Binder design against a DUF4911 domain-containing protein

The target was a DUF4911 domain-containing protein from Thermotogales.

Target sequence: MMKDDKLNVQEPVEYDILVKIKKEDVHILNYLLEAEDNVMNIRSFEGEYLKVIATKDTVIDAIRLLENVRNLVDLEIVALKPNTGSAG

Starting minibinder sequence: MSRREARRLVRRAGRFLEEERDRLGRRFGEKTGLTPDEALLVLAIYALYRRVRRSRDPEREMELLIEAFSEEFGFSRAFLRREERRARREAEQ

Co-folded model of the target and the binder:
């Protein structure tokens, strides 16, 4: 018997990635995202942390891009959190 | 910034170029008409310029970086200086 349709979607749809980066360096991410616009979406700063969103299909690529950008700017991924609303 | 430090920064930029050549570099090159390596180099120069523009002697530090880029990747100094000038214009806007 297949799972109920209500339980069929158990994995997170999106991920919140919290990034410690200087506000002046966010331009580097914006510049990269002009070429690769489906990998992540920049939202807003929450204090010193930049909040970005990626999907389950893009989160691995998003993390790899952010890790590679550390070669150019001071950047640290401080948290990766699934964004499934209250279910998470 | 010392010559050794400039070479370290450029080698780190080189890792970025290697990791992103086939994905970001190709797409960025299509958008700008540059090769993938040139497109990523422009980005790297832009990022490094923004790092050094507030230093005590940004002209000297950019000279060290340009020398290191030329030594590491073989780009001409004329090309690198042109892209530095572009990066300065972008940073001032």
């Amino acid at each position: 018997m297949m799972k109920d349709d209500k339980l069929n979607v158990q994995e997170p749809v999106e991920y919140d990635i919290l990034v410690k980066i200087k506000k002046e360096d966010v331009h580097i991410l914006n510049y990269l995202l002009e070429a690769e616009d489906n990998v992540m979406n920049i939202r807003s700063f929450e204090g010193e942390y930049l909040k970005v969103i990626a999907t389950k299909d893009t989160v691995i690529d998003a993390i790899r891009l952010l890790e590679n950008v550390r070669n150019l700017v001071d950047l640290e991924i401080v948290a990766l959190k699934p964004n499934t609303g209250s279910a998470g | 910034m010392s010559r050794r430090e400039a070479r370290r920064l450029v080698r780190r930029a080189g890792r970025f170029l290697e990791e992103e050549r086939d994905r970001l570099g190709r797409r960025f090159g299509e958008k700008t008409g540059l090769t993938p390596d040139e497109a990523l180099l422009v980005l790297a120069i832009y990022a490094l310029y923004r790092r050094v523009r507030r230093s005590r002697d940004p002209e000297r530090e950019m000279e060290l970086l340009i020398e290191a880029f030329s030594e590491e990747f073989g780009f001409s100094r004329a090309f690198l200086r042109r892209e530095e000038r572009r990066a300065r214009r972008e940073a001032e806007q």

All structures here were modelled, so every effect on binding is a prediction rather than a measurement.

Design 1. The edit was leucine in place of Phe16, a helix 1 residue that rested against target Asn68, Val69 and Leu72. For this variant, binding was expected to be weaker than that of the parent sequence (the best design so far), so the edit was dropped. No reliable bound arrangement emerged. Leucine probably covered the patch less fully than the aromatic ring.

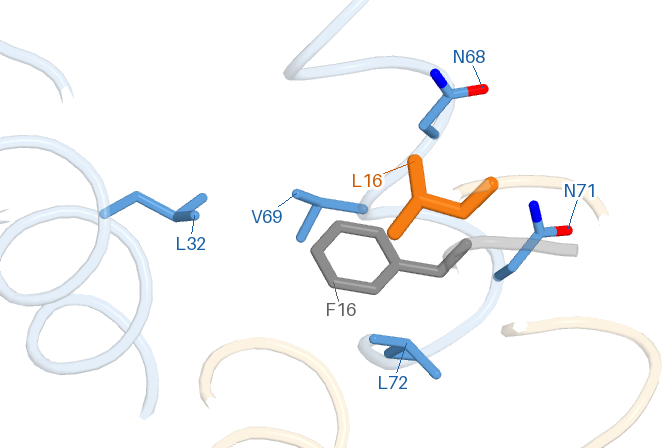
Leucine in place of Phe16 near target Asn68, Val69 and Leu72, with the old side chain gray, the new one orange and target residues blue. In every panel, a dashed line is a polar contact in that particular model; the text counts only contacts that most of the models share.

Design 2. Glutamine went in place of Glu19, which lay against target Asn68 from helix 1. Basically, this pushed predicted binding upward, and the edit was kept. Gln19 preserved that contact and added a hydrogen bond to target Asn71, while binder Leu24 and Arg27 settled against target Glu36. An amide can donate as well as accept hydrogen bonds, which may have suited the neighbouring asparagines.

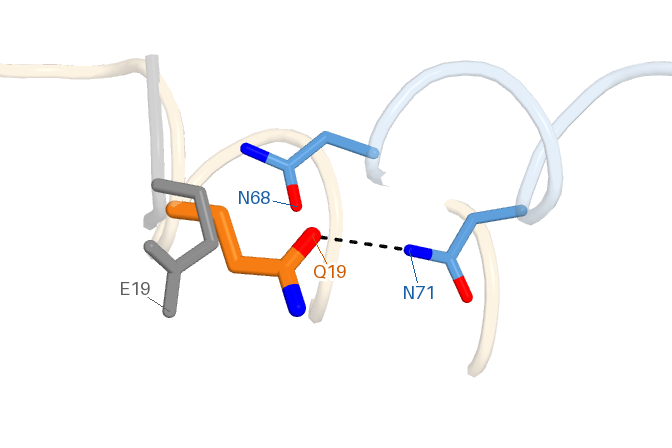
Glutamine in place of Glu19, with target Asn68 and Asn71.

Design 3. The edit was valine in place of Ala13, which grazed target Asn71 and Leu72 from helix 1. In the predictions it appeared neutral, and it was not kept. Val13 only brushed target Leu72, apparently adding little useful packing. Elsewhere, binder Leu24 lost its contact with target Glu36, and binder Arg50 its hydrogen bond to target Glu24.

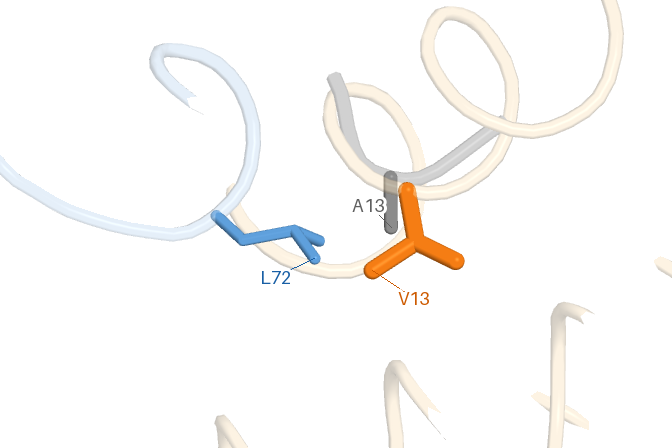
Valine in place of Ala13, with target Leu72.

Design 4. Aspartate went in place of Glu20 in helix 1. The glutamate had formed a salt bridge with target Arg64 and both touched and hydrogen-bonded to target Asn68. This variant was a far weaker predicted binder than the parent sequence and was discarded. Its placement on the target was uncertain. Aspartate keeps the charge but is one carbon shorter, suggesting that reach mattered.

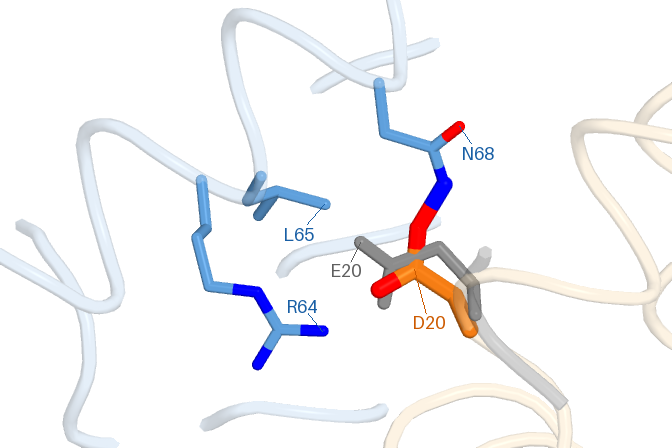
Aspartate in place of Glu20, with target Arg64, Leu65 and Asn68.

Design 5. The edit was serine in place of Glu90, a helix 5 residue hydrogen-bonded to target Tyr31. For this variant, weaker binding was expected, and the parent sequence stood. Ser90 scarcely reached the tyrosine, so the position probably needed a longer side chain.

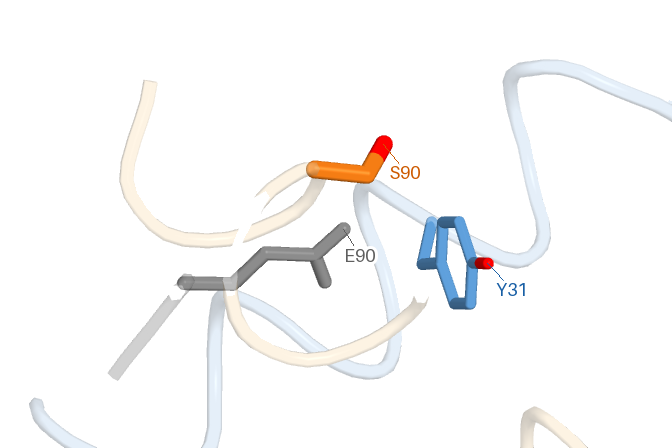
Serine in place of Glu90 near target Tyr31, with the old binder laid onto the new pose.

Design 6. This design had lysine in place of Arg12 and leucine in place of Arg15 in helix 1, plus histidine in place of Arg51 in helix 3. Arg12 had hydrogen-bonded to the backbone of target Arg70 and leaned on target Asn71; Arg15 and Arg51 had skimmed target Asn71 and Leu72, respectively. Together, the edits pushed predicted binding sharply downward, and none was kept. The complex could not be modelled reliably. Reduced positive charge may have contributed, but no single edit could be blamed.

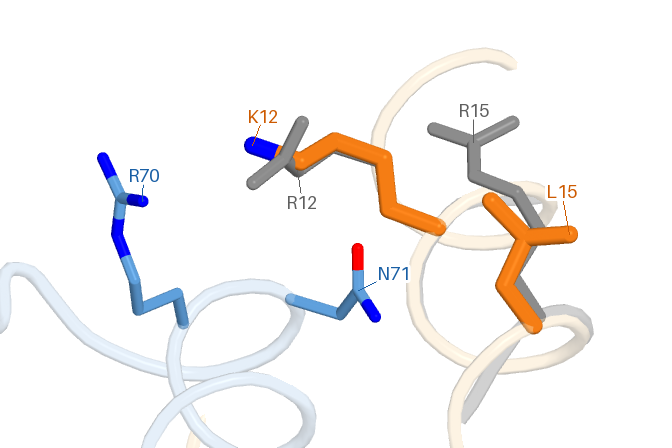
Lysine in place of Arg12 and leucine in place of Arg15, with target Arg70 and Asn71.

Design 7. Methionine went in place of Arg12, the helix 1 partner of target Arg70 and Asn71. Per the calculations, this appeared to compromise binding severely, and it was dropped. No dependable pose was found. The position probably favored a polar, positively charged tip, which methionine lacks.

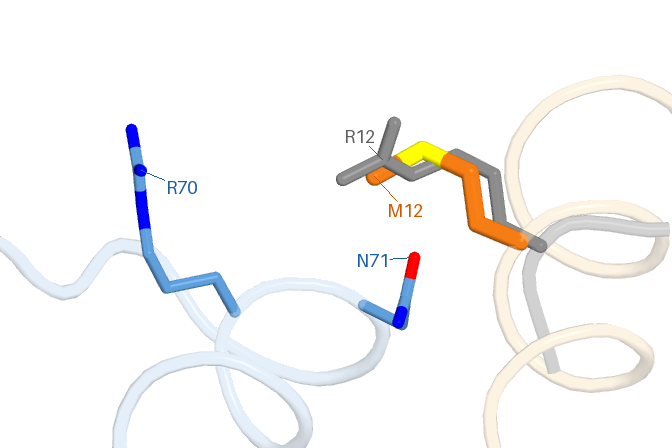
Methionine in place of Arg12, with target Arg70 and Asn71.

Design 8. The edit was methionine in place of Arg23, a loop residue that formed salt bridges with target Glu36 and Asp61 while near the like-charged target Arg64. The variant was a much weaker predicted binder and was set aside. Its contacts were uncertain, but losing the salt bridges likely cost more than relieving the repulsion gained.

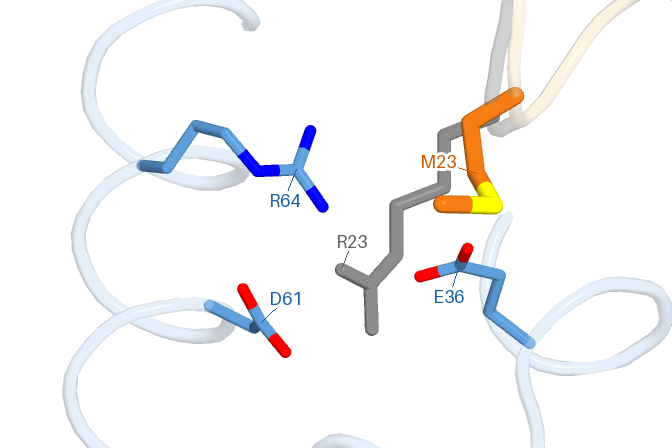
Methionine in place of Arg23 near target Glu36, Asp61 and Arg64, with the variant laid onto the earlier design's pose.

Design 9. Proline went in place of Glu20, the helix 1 partner of target Arg64 and Asn68. For this variant, binding was expected to be far weaker, so glutamate stayed. The binder could not be placed with confidence. Proline cannot supply those polar contacts and may also have distorted the helix.

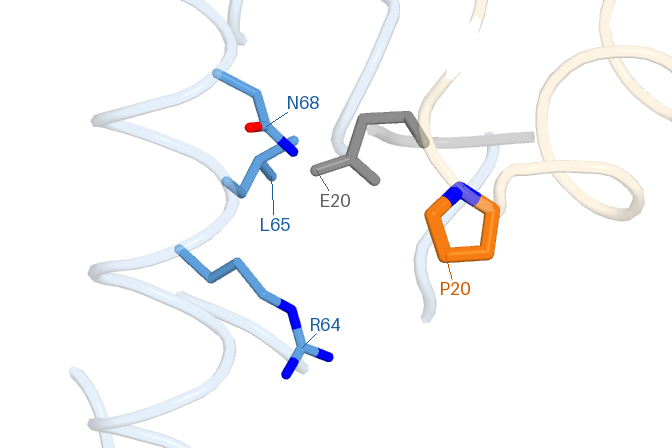
Proline in place of Glu20, with target Arg64, Leu65 and Asn68.

Design 10. The edit was serine in place of Arg50 in helix 3, which had hydrogen-bonded to the backbone of target Glu24 and lain against target His27. This pushed predicted binding strongly upward, and the design became the parent sequence. Ser50 sat against target Ile28, and binder Tyr46 gained a hydrogen bond to target His27. Binder Ala44 met target Leu72, and binder Leu24 shifted from target Leu32 to Ala35, though binder Glu20 and Lys31 lost some packing. Removing the bulky arginine perhaps let helix 3 seat better.

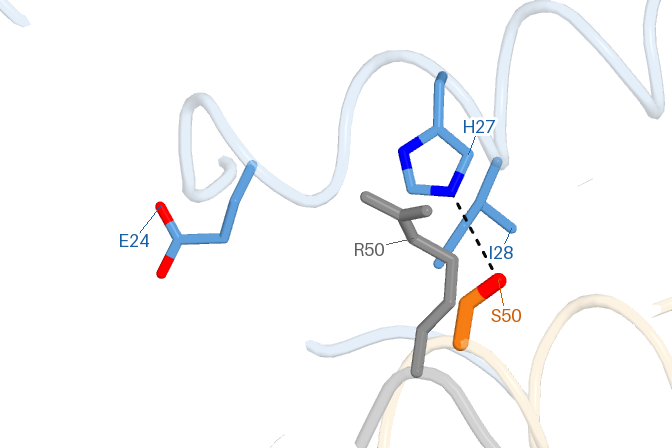
Serine in place of Arg50, with target Glu24, His27 and Ile28.

Design 11. The edits were glutamate in place of Lys31 in helix 2, with histidine in place of Tyr46 and glutamate in place of Ala47 in helix 3. Lys31 had hydrogen-bonded to the backbones of target Glu34 and Ala35, Tyr46 had engaged target His27, Ile28 and Tyr31, and Ala47 had touched target Leu72. As modelled, the combination appeared to compromise binding greatly, and it was discarded. No trustworthy complex resulted. A reversed charge, a smaller ring or an acid on a hydrophobic patch could each have been responsible.

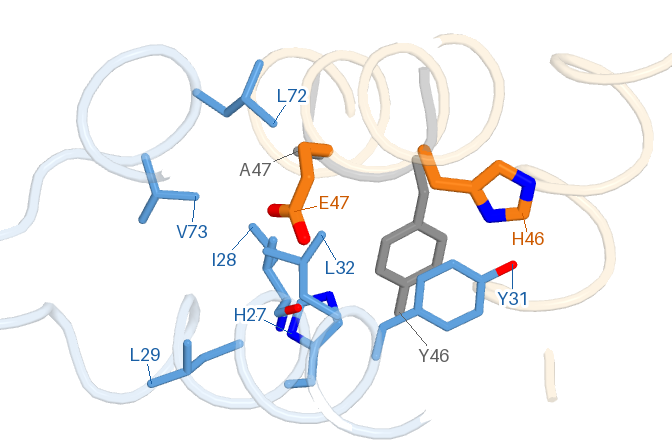
Glutamate in place of Ala47 and histidine in place of Tyr46 near target His27, Ile28, Tyr31 and Leu72, with the variant laid onto the earlier design's pose.

Design 12. This design had leucine in place of Phe16, isoleucine in place of Ala47 and isoleucine in place of Arg86. Phe16 and Ala47 had both contacted target Leu72, while Arg86 in helix 5 had grazed target Tyr31. The variant was a far weaker predicted binder and was not kept. Its pose was unresolved. Leu16 had been unfavorable alone, and crowding from Ile47 may have added to the loss.

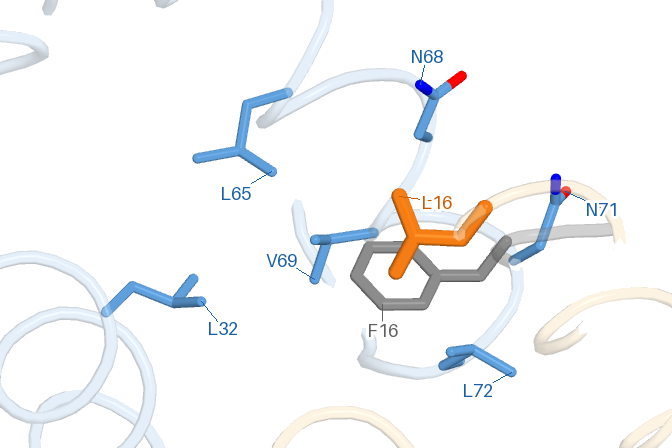
Leucine in place of Phe16, with target Leu65, Asn68, Val69 and Leu72.

Design 13. Valine went in place of Pro58, a helix 4 residue with no lasting target contact. For this variant, binding was expected to be on par with that of the parent sequence, which was retained. Val58 likewise stayed off the interface, probably explaining the lack of effect.

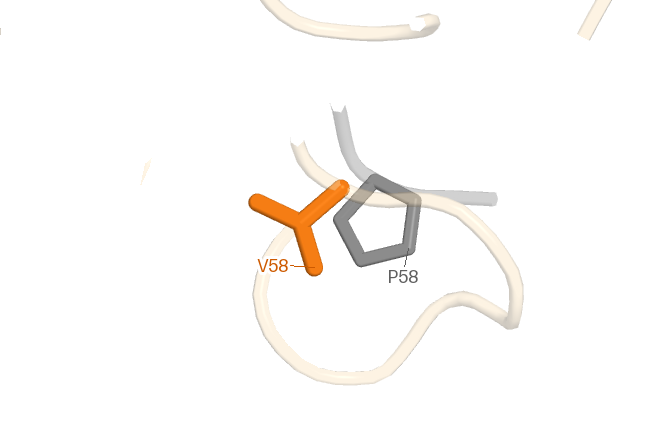
Valine in place of Pro58, with no target residue close enough to draw.

Design 14. The edit was lysine in place of Arg27, which lay along target Glu36 from helix 2 and formed a salt bridge with it. Basically, predicted binding went nowhere, and arginine stayed. Lys27 reproduced both interactions, and binder Glu20 regained its packing against target Asn68. Either long, positive side chain seemed adequate.

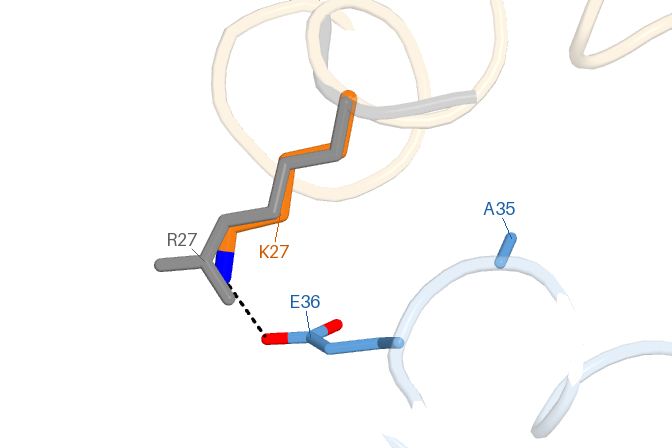
Lysine in place of Arg27, with target Ala35 and Glu36.

Design 15. Lysine went in place of Arg12, along with lysine in place of Glu90 and leucine in place of Ala91 in helix 5. Arg12 had engaged target Arg70 and Asn71, Glu90 had rested on target Tyr31, and Ala91 had no consistent partner. Per the predictions, the set appeared to boost binding, and all three edits were carried forward. Lys12 still touched target Asn71 but lost the backbone hydrogen bond. Lys90 stayed on target Tyr31 and added a salt bridge to target Glu34, Leu91 brushed target His27, and binder Ala47 reached target Ile28. The salt bridge was a plausible cause, although no design isolated it.

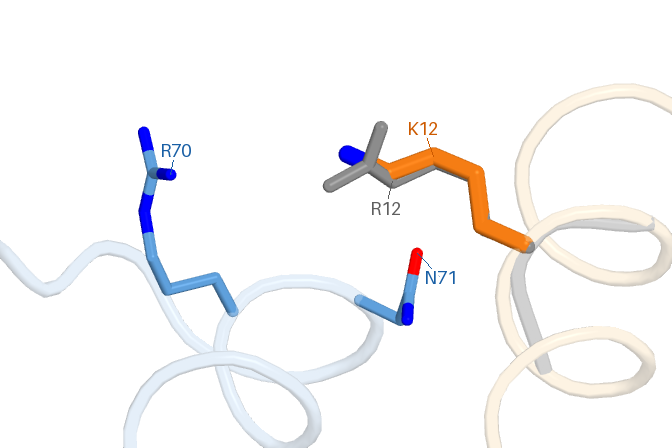
Lysine in place of Arg12, with target Arg70 and Asn71.

Design 16. The edits were serine in place of Glu20, histidine in place of Arg23 and histidine in place of Leu91. Glu20 had paired with target Arg64 and Asn68, Arg23 had bridged to target Asp61, and Leu91 had skimmed target His27. Together they pushed predicted binding steeply downward and were dropped. No convincing pose emerged. Disrupted charge pairing was a likely reason, given the earlier single edits at binder positions 20 and 23.

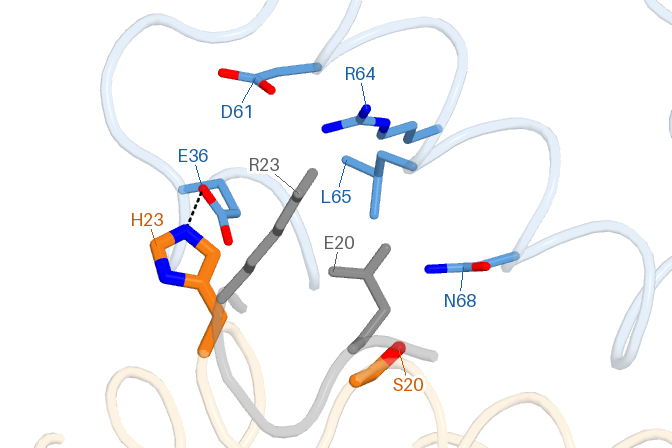
Serine in place of Glu20 and histidine in place of Arg23, with target Glu36, Asp61, Arg64 and Asn68.

Design 17. This design had serine in place of Arg15, leucine in place of Phe16 and serine in place of Leu91. Phe16 had covered target Asn68, Val69 and Leu72, whereas Arg15 and Leu91 had only grazed target Asn71 and His27, respectively. In the calculations, the set appeared to compromise binding badly, and the parent sequence stood. The new contacts were uncertain. Losing the ring probably hurt again, and serine, a poor helix former, may have compounded it.

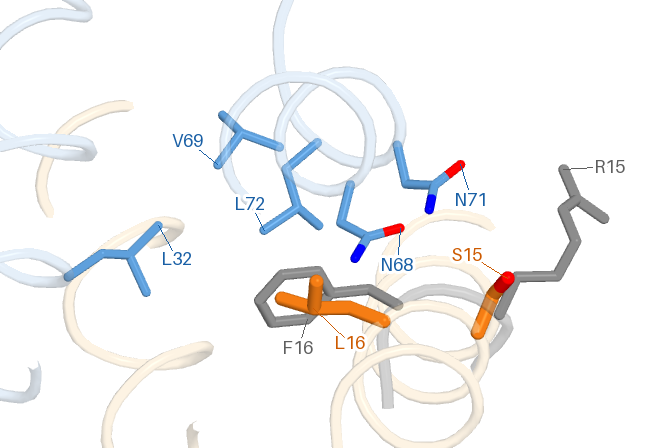
Leucine in place of Phe16 and serine in place of Arg15, with target Asn68, Val69, Asn71 and Leu72.

Design 18. Glutamine went in place of Glu20, which engaged target Arg64 and Asn68 but sat near the like-charged target Glu36. The variant was a far weaker predicted binder than the parent sequence and was discarded. It could not be positioned reliably. Glutamine matches glutamate's length without its charge, so the salt bridge probably outweighed the nearby repulsion.

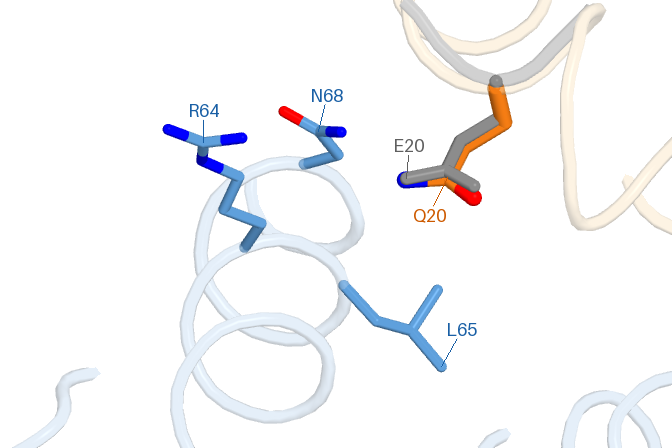
Glutamine in place of Glu20, with target Arg64, Leu65 and Asn68.

The best design overall was design 15, which differed from the start by Lys12, Gln19, Ser50, Lys90 and Leu91. Its predicted binding was far better than the starting design's, and its interface was modelled with confidence.

Final sequence: MSRREARRLVRKAGRFLEQERDRLGRRFGEKTGLTPDEALLVLAIYALYSRVRRSRDPEREMELLIEAFSEEFGFSRAFLRREERRARRKLEQ

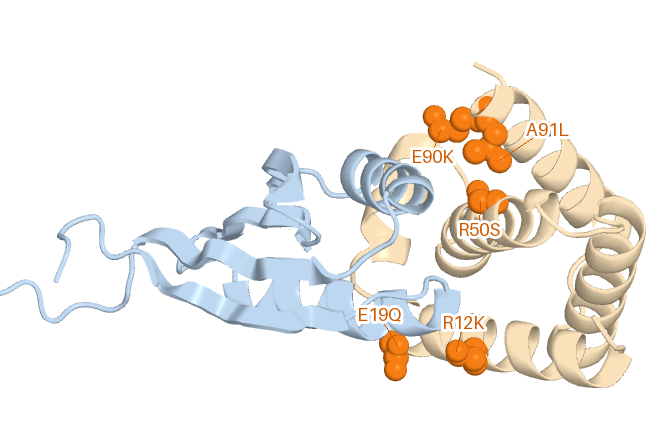
The whole final complex, with the target pale blue, the binder pale orange and the side chains that differ from the start as orange spheres.

The predictions favored a binder that covered the target's hydrophobic surface, with aromatic Phe16 on target Val69 and Leu72, and Phe28, Leu43 and Tyr46 around target Tyr31. Small side chains at binder positions 44, 47 and 50 faced target Ile28 and Leu72, though only Ser50 was tested alone.

Around that surface, the predictions favored matched polar groups: Gln19 for target Asn71, Glu20 with both its length and charge for target Arg64, Arg23 for target Asp61, and arginine or lysine at binder position 27 for target Glu36. A positive residue seemed preferred at binder position 12 and, less certainly, at position 90 beside target Glu34. They argued against leucine at binder position 16, methionine at 12 or 23, a bulky arginine at 50, a short serine at 90, and every replacement tried for Glu20.